Substitutions in a minibinder against an ArsR family regulator

The target was an ArsR family transcriptional regulator from Paenibacillaceae, possibly a single domain of it: MAVIEKKVLKTIEEIRIFSDPYRMKIMNQYRKTSRPATIKEIADKLGEVPAKVYYHARKLESIGLLELAETKLINGITAKYYTAFEGTIEVNQDIVDDSIKEVYASEAQKLIARTFDESKERYLNNKRSKSAGIALLMNTDLFMTPDEAKDLKAYLEQLTSKYGKKTKPEQSSYHFLSSLSNDPD

The starting binder had 70 residues: GITVDLSKAQDFVDDDPNARALFGLMLNIAQYLLKDDGDSVELKPKDDKVELEIKIGKNTIRFIFSKKKQ

Here is the predicted structure of the unmutated complex.
């Protein structure tokens, strides 16, 4: 059908199958291929062992995010060709249950921590480069009203929008991390 | 890159464990998916909910956060 399909994830198992980063890479590779493909073809493009990809692809198939499109008999061997789901995937807050709340809340904290860790490593590595020029590390308390903090946030967003793309060949890349939060104490 | 407006998410996820879990799921997905030109993230406030939409190629991933007390 030419209609945009919608798939609502209704169970914890479906959410866990969908939310796996490795399975997301498989989905993206199928999307980039733009035609039915075998697991072996996708594994080759990812640089992965076919058996590993096959395990995850079967999980995706079990919830309809990967679909068998055709089979071909080639030299006595059945080749299975799959396509990735195209359309809207919907996840509602109210289907998240107690068993995964802590896991995904913990994942948010881990992702935030990894973001800081990665920026730390990039800063330390940039200090080894003599070509970068300007470096800044700022760790201080600011005393602001909520409106003043909102203005600072808006200014930072404006700067990142302005410099988010290279527009001149003489521009070099600077890594920029900022964090603004209200201190509970 | 990925730009997440945590101030809007904070209004939804404060003291709601379901909202925090879904937000964490969104961040987990986004770090692995938003890599190409044309990929986008948008917050769409509604009367009783906010929808976070992640557009990746021909797919849209929609996370729905309710403003109603649970």
């Amino acid at each position: 059908m030419a209609v945009i399909e919608k798939k609502v994830l209704k169970t914890i198992e479906e959410i866990r199958i969908f939310s796996d980063p490795y399975r997301m890479k498989i989905m993206n590779q199928y999307r980039k291929t733009s035609r039915p493909a075998t697991i072996k073809e996708i594994a080759d493009k990812l640089g992965e062992v076919p058996a590993k990809v096959y395990y995850h692809a079967r999980k995706l198939e079990s919830i309809g995010l990967l679909e068998l499109a055709e089979t071909k008999l080639i030299n006595g061997i059945t080749a299975k060709y799959y396509t990735a789901f195209e359309g809207t995937i919907e996840v509602n807050q109210d289907i998240v249950d107690d068993s995964i709340k802590e896991v995904y809340a913990s994942e948010a904290q881990k992702l935030i921590a990894r973001t800081f860790d990665e920026s730390k490593e990039r800063y330390l590595n940039n200090k080894r480069s003599k070509s970068a020029g300007i470096a800044l590390l700022m760790n201080t308390d600011l005393f602001m009203t909520p409106d003043e903090a909102k203005d600072l946030k808006a200014y930072l967003e404006q700067l990142t929008s302005k410099y988010g793309k290279k527009t001149k060949p003489e521009q070099s890349s600077y890594h920029f991390l900022s964090s603004l939060s209200n201190d509970p104490d | 890159g990925i730009t997440v407006d945590l101030s809007k998410a904070q209004d939804f996820v404060d003291d709601d464990p379901n909202a925090r879990a879904l937000f964490g799921l969104m961040l987990n997905i986004a770090q692995y998916l938003l890599k190409d030109d044309g990929d986008s993230v948008e917050l769409k406030p509604k009367d009783d909910k906010v929808e976070l939409e992640i557009k990746i190629g021909k797919n849209t991933i929609r996370f729905i956060f309710s403003k109603k007390k649970q």

The site on the target comprised a helical stretch from I15 to K32, a strand from G87 to N92 with its flanking residues, and a further helical stretch from K101 to E118. All structures and binding outcomes here were computed, and none was measured. Each design was made from the best one so far, called the reference, and compared with it. The first reference was the starting binder, which could not be placed reliably on the target.

Owing to D to N at position 16 and P to A at position 17, the predicted complex weakened. These substitutions removed a negative charge and a rigid proline where a loop entered the binder's second helix. Neither version had a dependable binding geometry, so contacts could not explain the result, and the design was dropped.

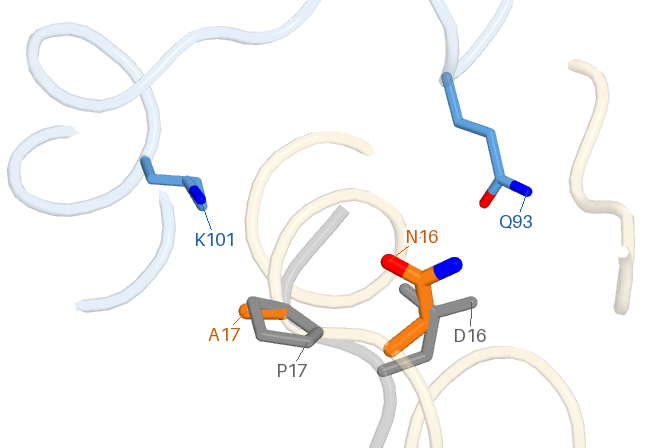
D to N at position 16 and P to A at position 17 near target Q93 and K101, with old side chains gray, new ones orange and target residues blue. These views use one predicted model apiece and draw its polar contacts as dashes; the description keeps to bonds found in a majority of the models.

When the binder underwent F to L at position 63, its complex was expected to form less readily. An aromatic ring in the third strand had become a smaller aliphatic group. The binder's placement remained uncertain, leaving the cause open, and F63 stayed.

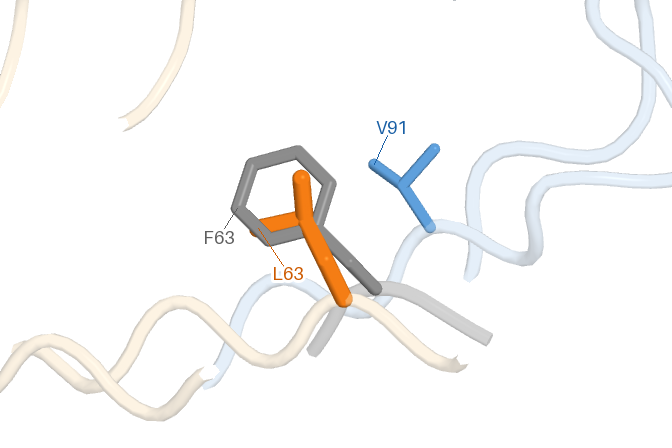
F to L at position 63, with target V91.

The next design combined R to Y at position 20, L to Y at position 25, I to E at position 29 and K to R at position 58, and it underperformed the reference in predicted binding. The first three lay in the second helix, where E29 put a charge in place of a hydrophobic group, and the fourth lay in a loop. With no trustworthy complex, none could be singled out, and all were discarded.

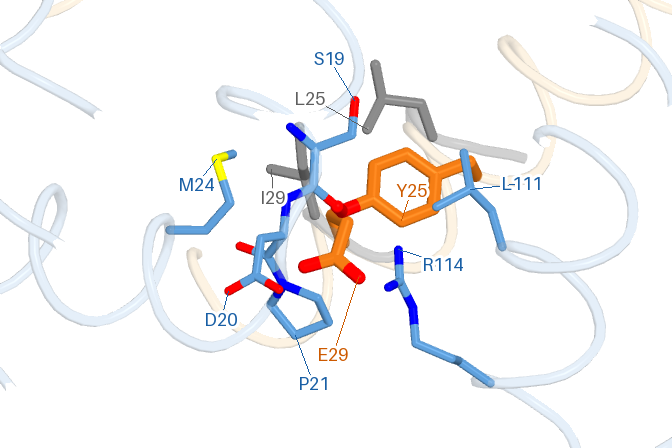
I to E at position 29 and L to Y at position 25, with target S19, D20, P21, M24, L111 and R114.

Introduced together, N to Y at position 18 and S to Y at position 66 were a setback for modelled binding. Bulky rings replaced small polar groups in the second helix and third strand. The binder still found no definite position, and the pair was rejected.

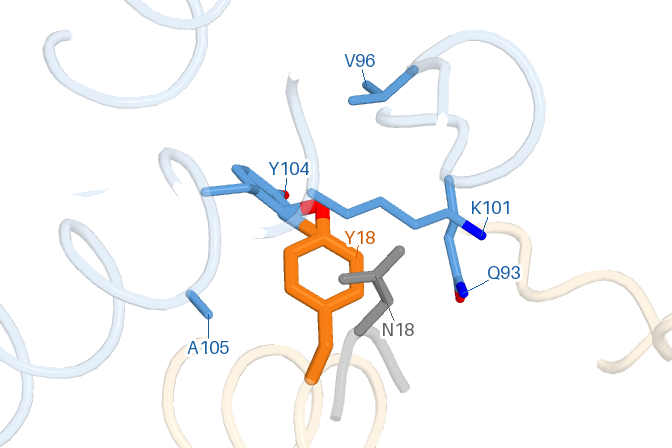
N to Y at position 18, with target Q93, V96, K101, Y104 and A105.

The substitutions R to K at position 20 and A to L at position 21 were predicted to reduce affinity relative to the reference. One preserved a positive charge on the second helix and the other added bulk beside it. No reliable contacts were available to interpret, and neither was kept.

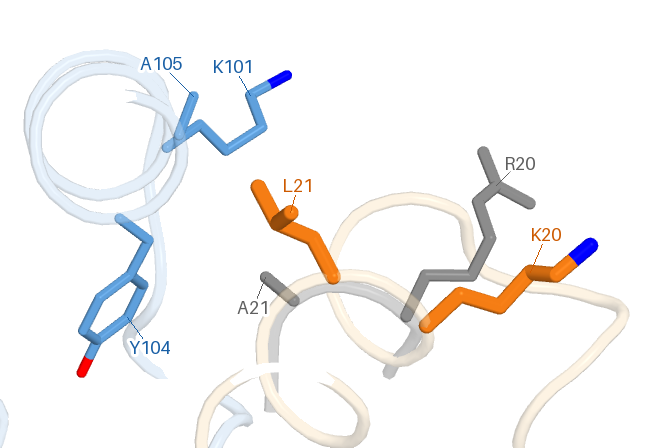
R to K at position 20 and A to L at position 21, with target K101, Y104 and A105.

A design with L to K at position 27 and R to N at position 62 impaired computed binding. It added a charge to the second helix and removed one from the third strand. Its docking was also unresolved, so the starting binder remained the reference.

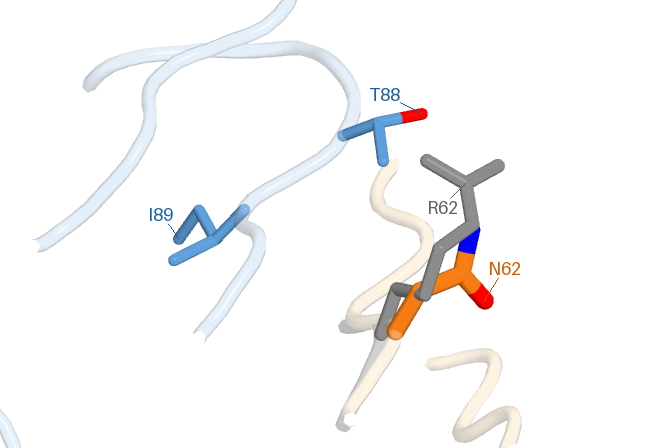
R to N at position 62, with target T88 and I89.

Owing to N to L at position 59, the predicted complex strengthened, and the binder now had a credible placement. The new leucine, in the third strand, rested against target R31, F85 and I89. Unlike a polar amide, it could be buried without leaving hydrogen-bonding groups unsatisfied, which probably suited this largely hydrophobic patch. This design became the reference.

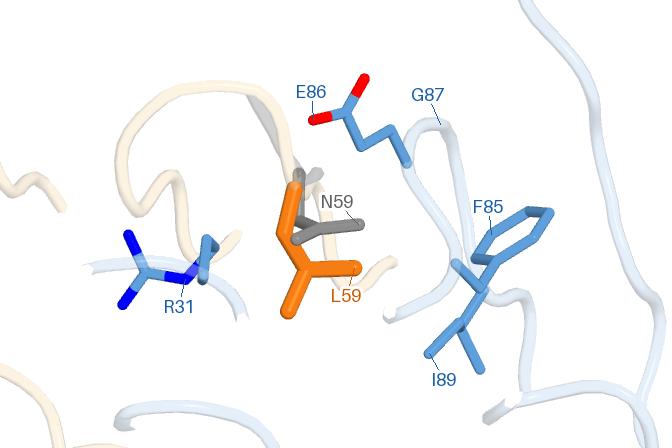
N to L at position 59, with target R31, F85, E86, G87 and I89.

When the binder underwent L to M at position 33 and I to V at position 56, the complex was expected to form more readily. In the second helix, L33 had touched target M24, while the longer, more flexible M33 also reached target N28. In the second strand, V56 still lay against target R31 but lacked the backbone hydrogen bond that I56 had made to it. Elsewhere, binder N18 met target Q93 and binder I29 met target M24. Broader helix packing may have helped, although the substitutions were not separated. Both were carried forward.

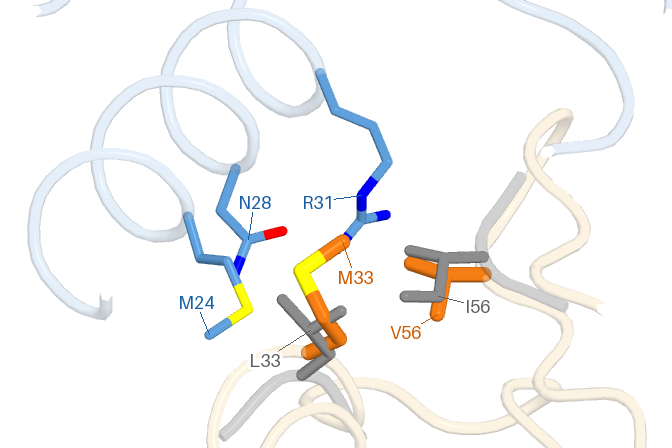
L to M at position 33 and I to V at position 56, with target M24, N28 and R31.

With M to L at position 33 and R to T at position 62, the binder fell far below the reference in predicted binding. Restoring leucine gave up the contact with target N28. Binder R62 had lain across target T88 and E90 and formed a salt bridge with E90, whereas T62 kept only the backbone hydrogen bonds to target I89 and V91. Binder L22 and I29 also parted from target V96 and M24, respectively. A short, neutral threonine could not replace the charge pairing, a plausible cause, though position 33 may have contributed. The reference stood.

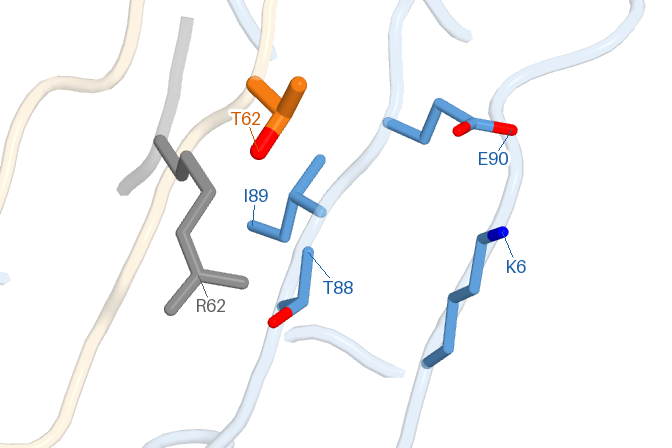
R to T at position 62, with target K6, T88, I89 and E90.

Introduced into the second helix, L to T at position 22 and N to M at position 28 were a major setback for modelled binding. T22 kept the leucine's contact with target Q93 but lost hydrophobic V96. M28 retained target Y104 and E107 and added S19, P21 and M24. Meanwhile, binder D16 lost its hydrogen bond to target Q93, binder N18 left Q93 and V96, and binder R62 approached the similarly charged target K6. Loosening at the start of the helix may have outweighed the new packing, and the design was dropped.

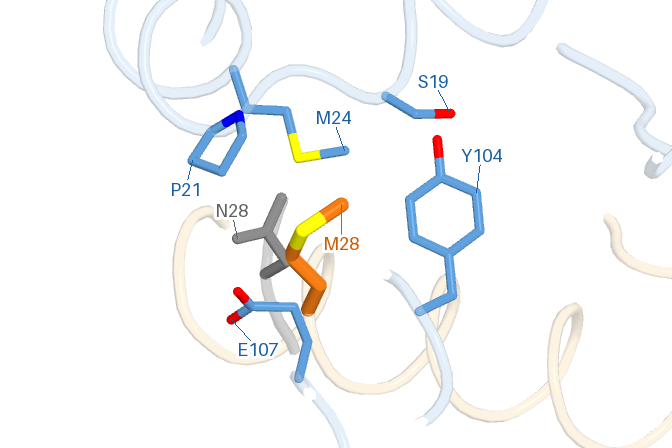
N to M at position 28, with target S19, P21, M24, Y104 and E107.

The substitution L to M at position 59 was predicted to leave affinity about level with the reference. Leucine had touched target F85 and I89, and methionine held only I89. The position apparently tolerated either hydrophobic side chain, and L59 was retained.

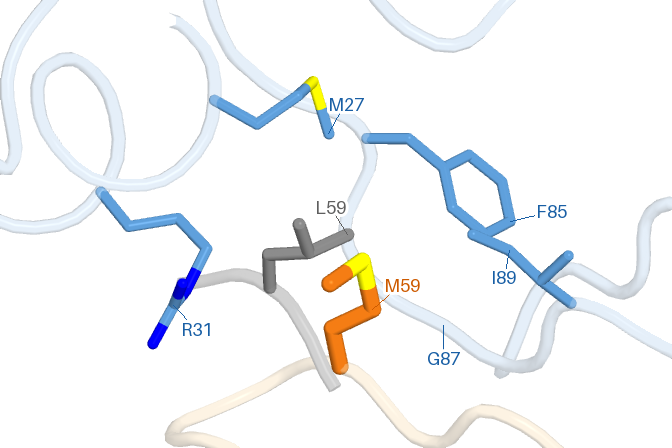
L to M at position 59, with target M27, R31, F85, G87 and I89.

A design with A to N at position 21 and L to F at position 22 impaired computed binding. Position 21 moved from target I100 and K101 to Y104 and A105. F22 kept target Q93 and gained V91, N92 and Y104, but lost V96. Although new hydrogen bonds formed to target R114 and D94, binder D16 again lost its bond to Q93, and binder N18 left Q93 and V96. The larger side chains may have displaced this end of the helix. Neither was kept.

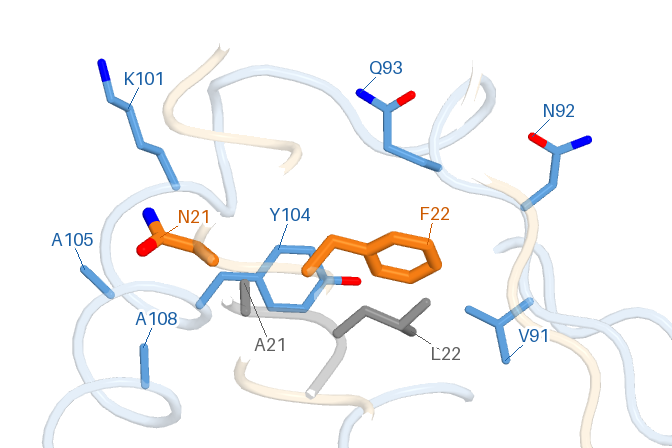
A to N at position 21 and L to F at position 22, with target V91, N92, Q93, K101, Y104, A105 and A108.

Owing to N to I at position 28 and S to K at position 66, the predicted complex strengthened. I28 met target Y104 and E107 as asparagine had, but with a nonpolar surface. K66 preserved the backbone hydrogen bond to target Q93 and added packing against it. Either could have helped. The gain came even though binder L22 left target V96, binder I29 left target S19 and binder R62 neared target K6, so the similar shifts at V96 and K6 in earlier designs were not decisive alone. This became the reference.

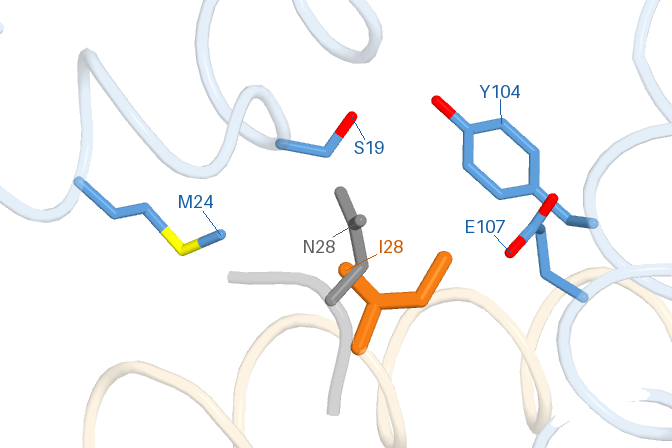
N to I at position 28, with target S19, M24, Y104 and E107.

When the binder underwent Q to L at position 10, N to K at position 18, A to G at position 19 and K to Q at position 35, the complex was expected to form more readily. In the first helix, L10 grazed target Y104 and L111, where glutamine had made no lasting contact. K18 kept target V96, lost packing with Q93, and exchanged a hydrogen bond to K101 for one to the backbone of D94. G19, like alanine, only brushed target Q93. The loop residue Q35, unlike the lysine, touched target N28 and hydrogen bonded to target K32, perhaps because a neutral amide escaped charge repulsion. Binder L25 and I29 also met target S19. All four substitutions were kept, without individual credit.

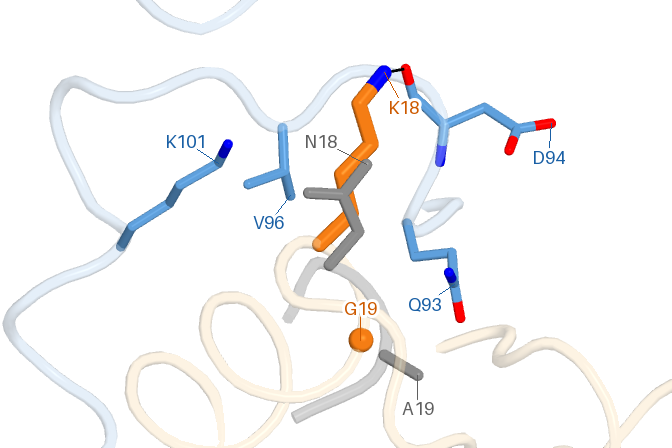
N to K at position 18 and A to G at position 19, with target Q93, D94, V96 and K101.

With T to Q at position 3 and D to N at position 11, both in the first helix, the binder performed much like the reference in predicted binding. T3 had touched target T115 and E118 and hydrogen bonded to E118, while Q3 made no persistent contact. Position 11 stayed off the interface. The K18 bond to target D94 and the L25 contact with target S19 also disappeared, suggesting that these interactions were dispensable. The reference was retained.

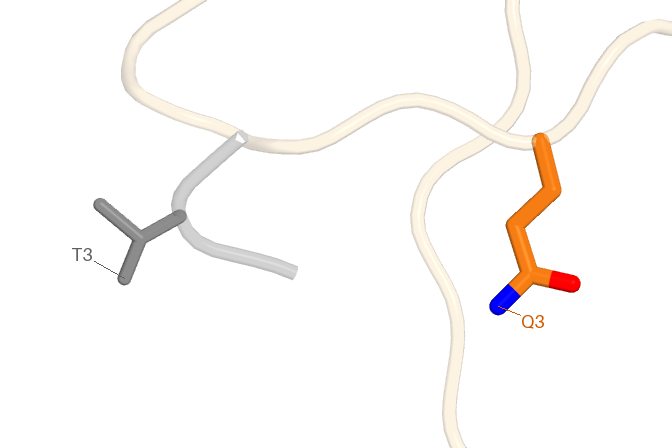
T to Q at position 3, with no target residue near enough to be drawn.

The best design carried L10, K18, G19, I28, M33, Q35, V56, L59 and K66. It had a confidently modelled interface and far better predicted binding than the starting binder: GITVDLSKALDFVDDDPKGRALFGLMLIIAQYMLQDDGDSVELKPKDDKVELEIKVGKLTIRFIFKKKKQ

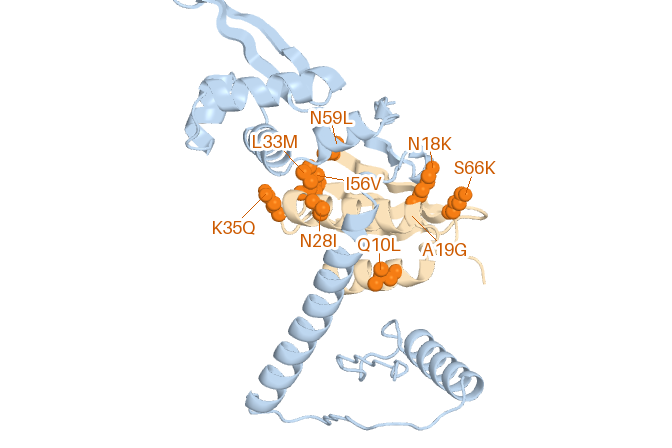
The whole final complex, with the target pale blue, the binder pale orange and side chains that differ from the start as orange spheres.

For this target, the predictions favored a binder strand paired along target G87 to Q93, using the backbone of positions 58, 60, 62, 64 and 66. The clearest side-chain preference was for a hydrophobic residue at position 59, leucine or methionine, near target I89. R62, paired with target E90, appeared in every improved design, although its contribution was never isolated.

The predictions also favored a largely hydrophobic second helix, with A21 against target I100 and K101, L22 against V91 and V96, F23 and L27 against L111, I28 against V103 and E107, and I29 and M33 against M24. Polar groups served at its ends, where D16 bonded to target Q93 and Q35 to target K32. On the evidence of combined substitutions, the changes to avoid were enlarging position 21, replacing L22 with threonine or phenylalanine, and trading R62 for a short neutral residue.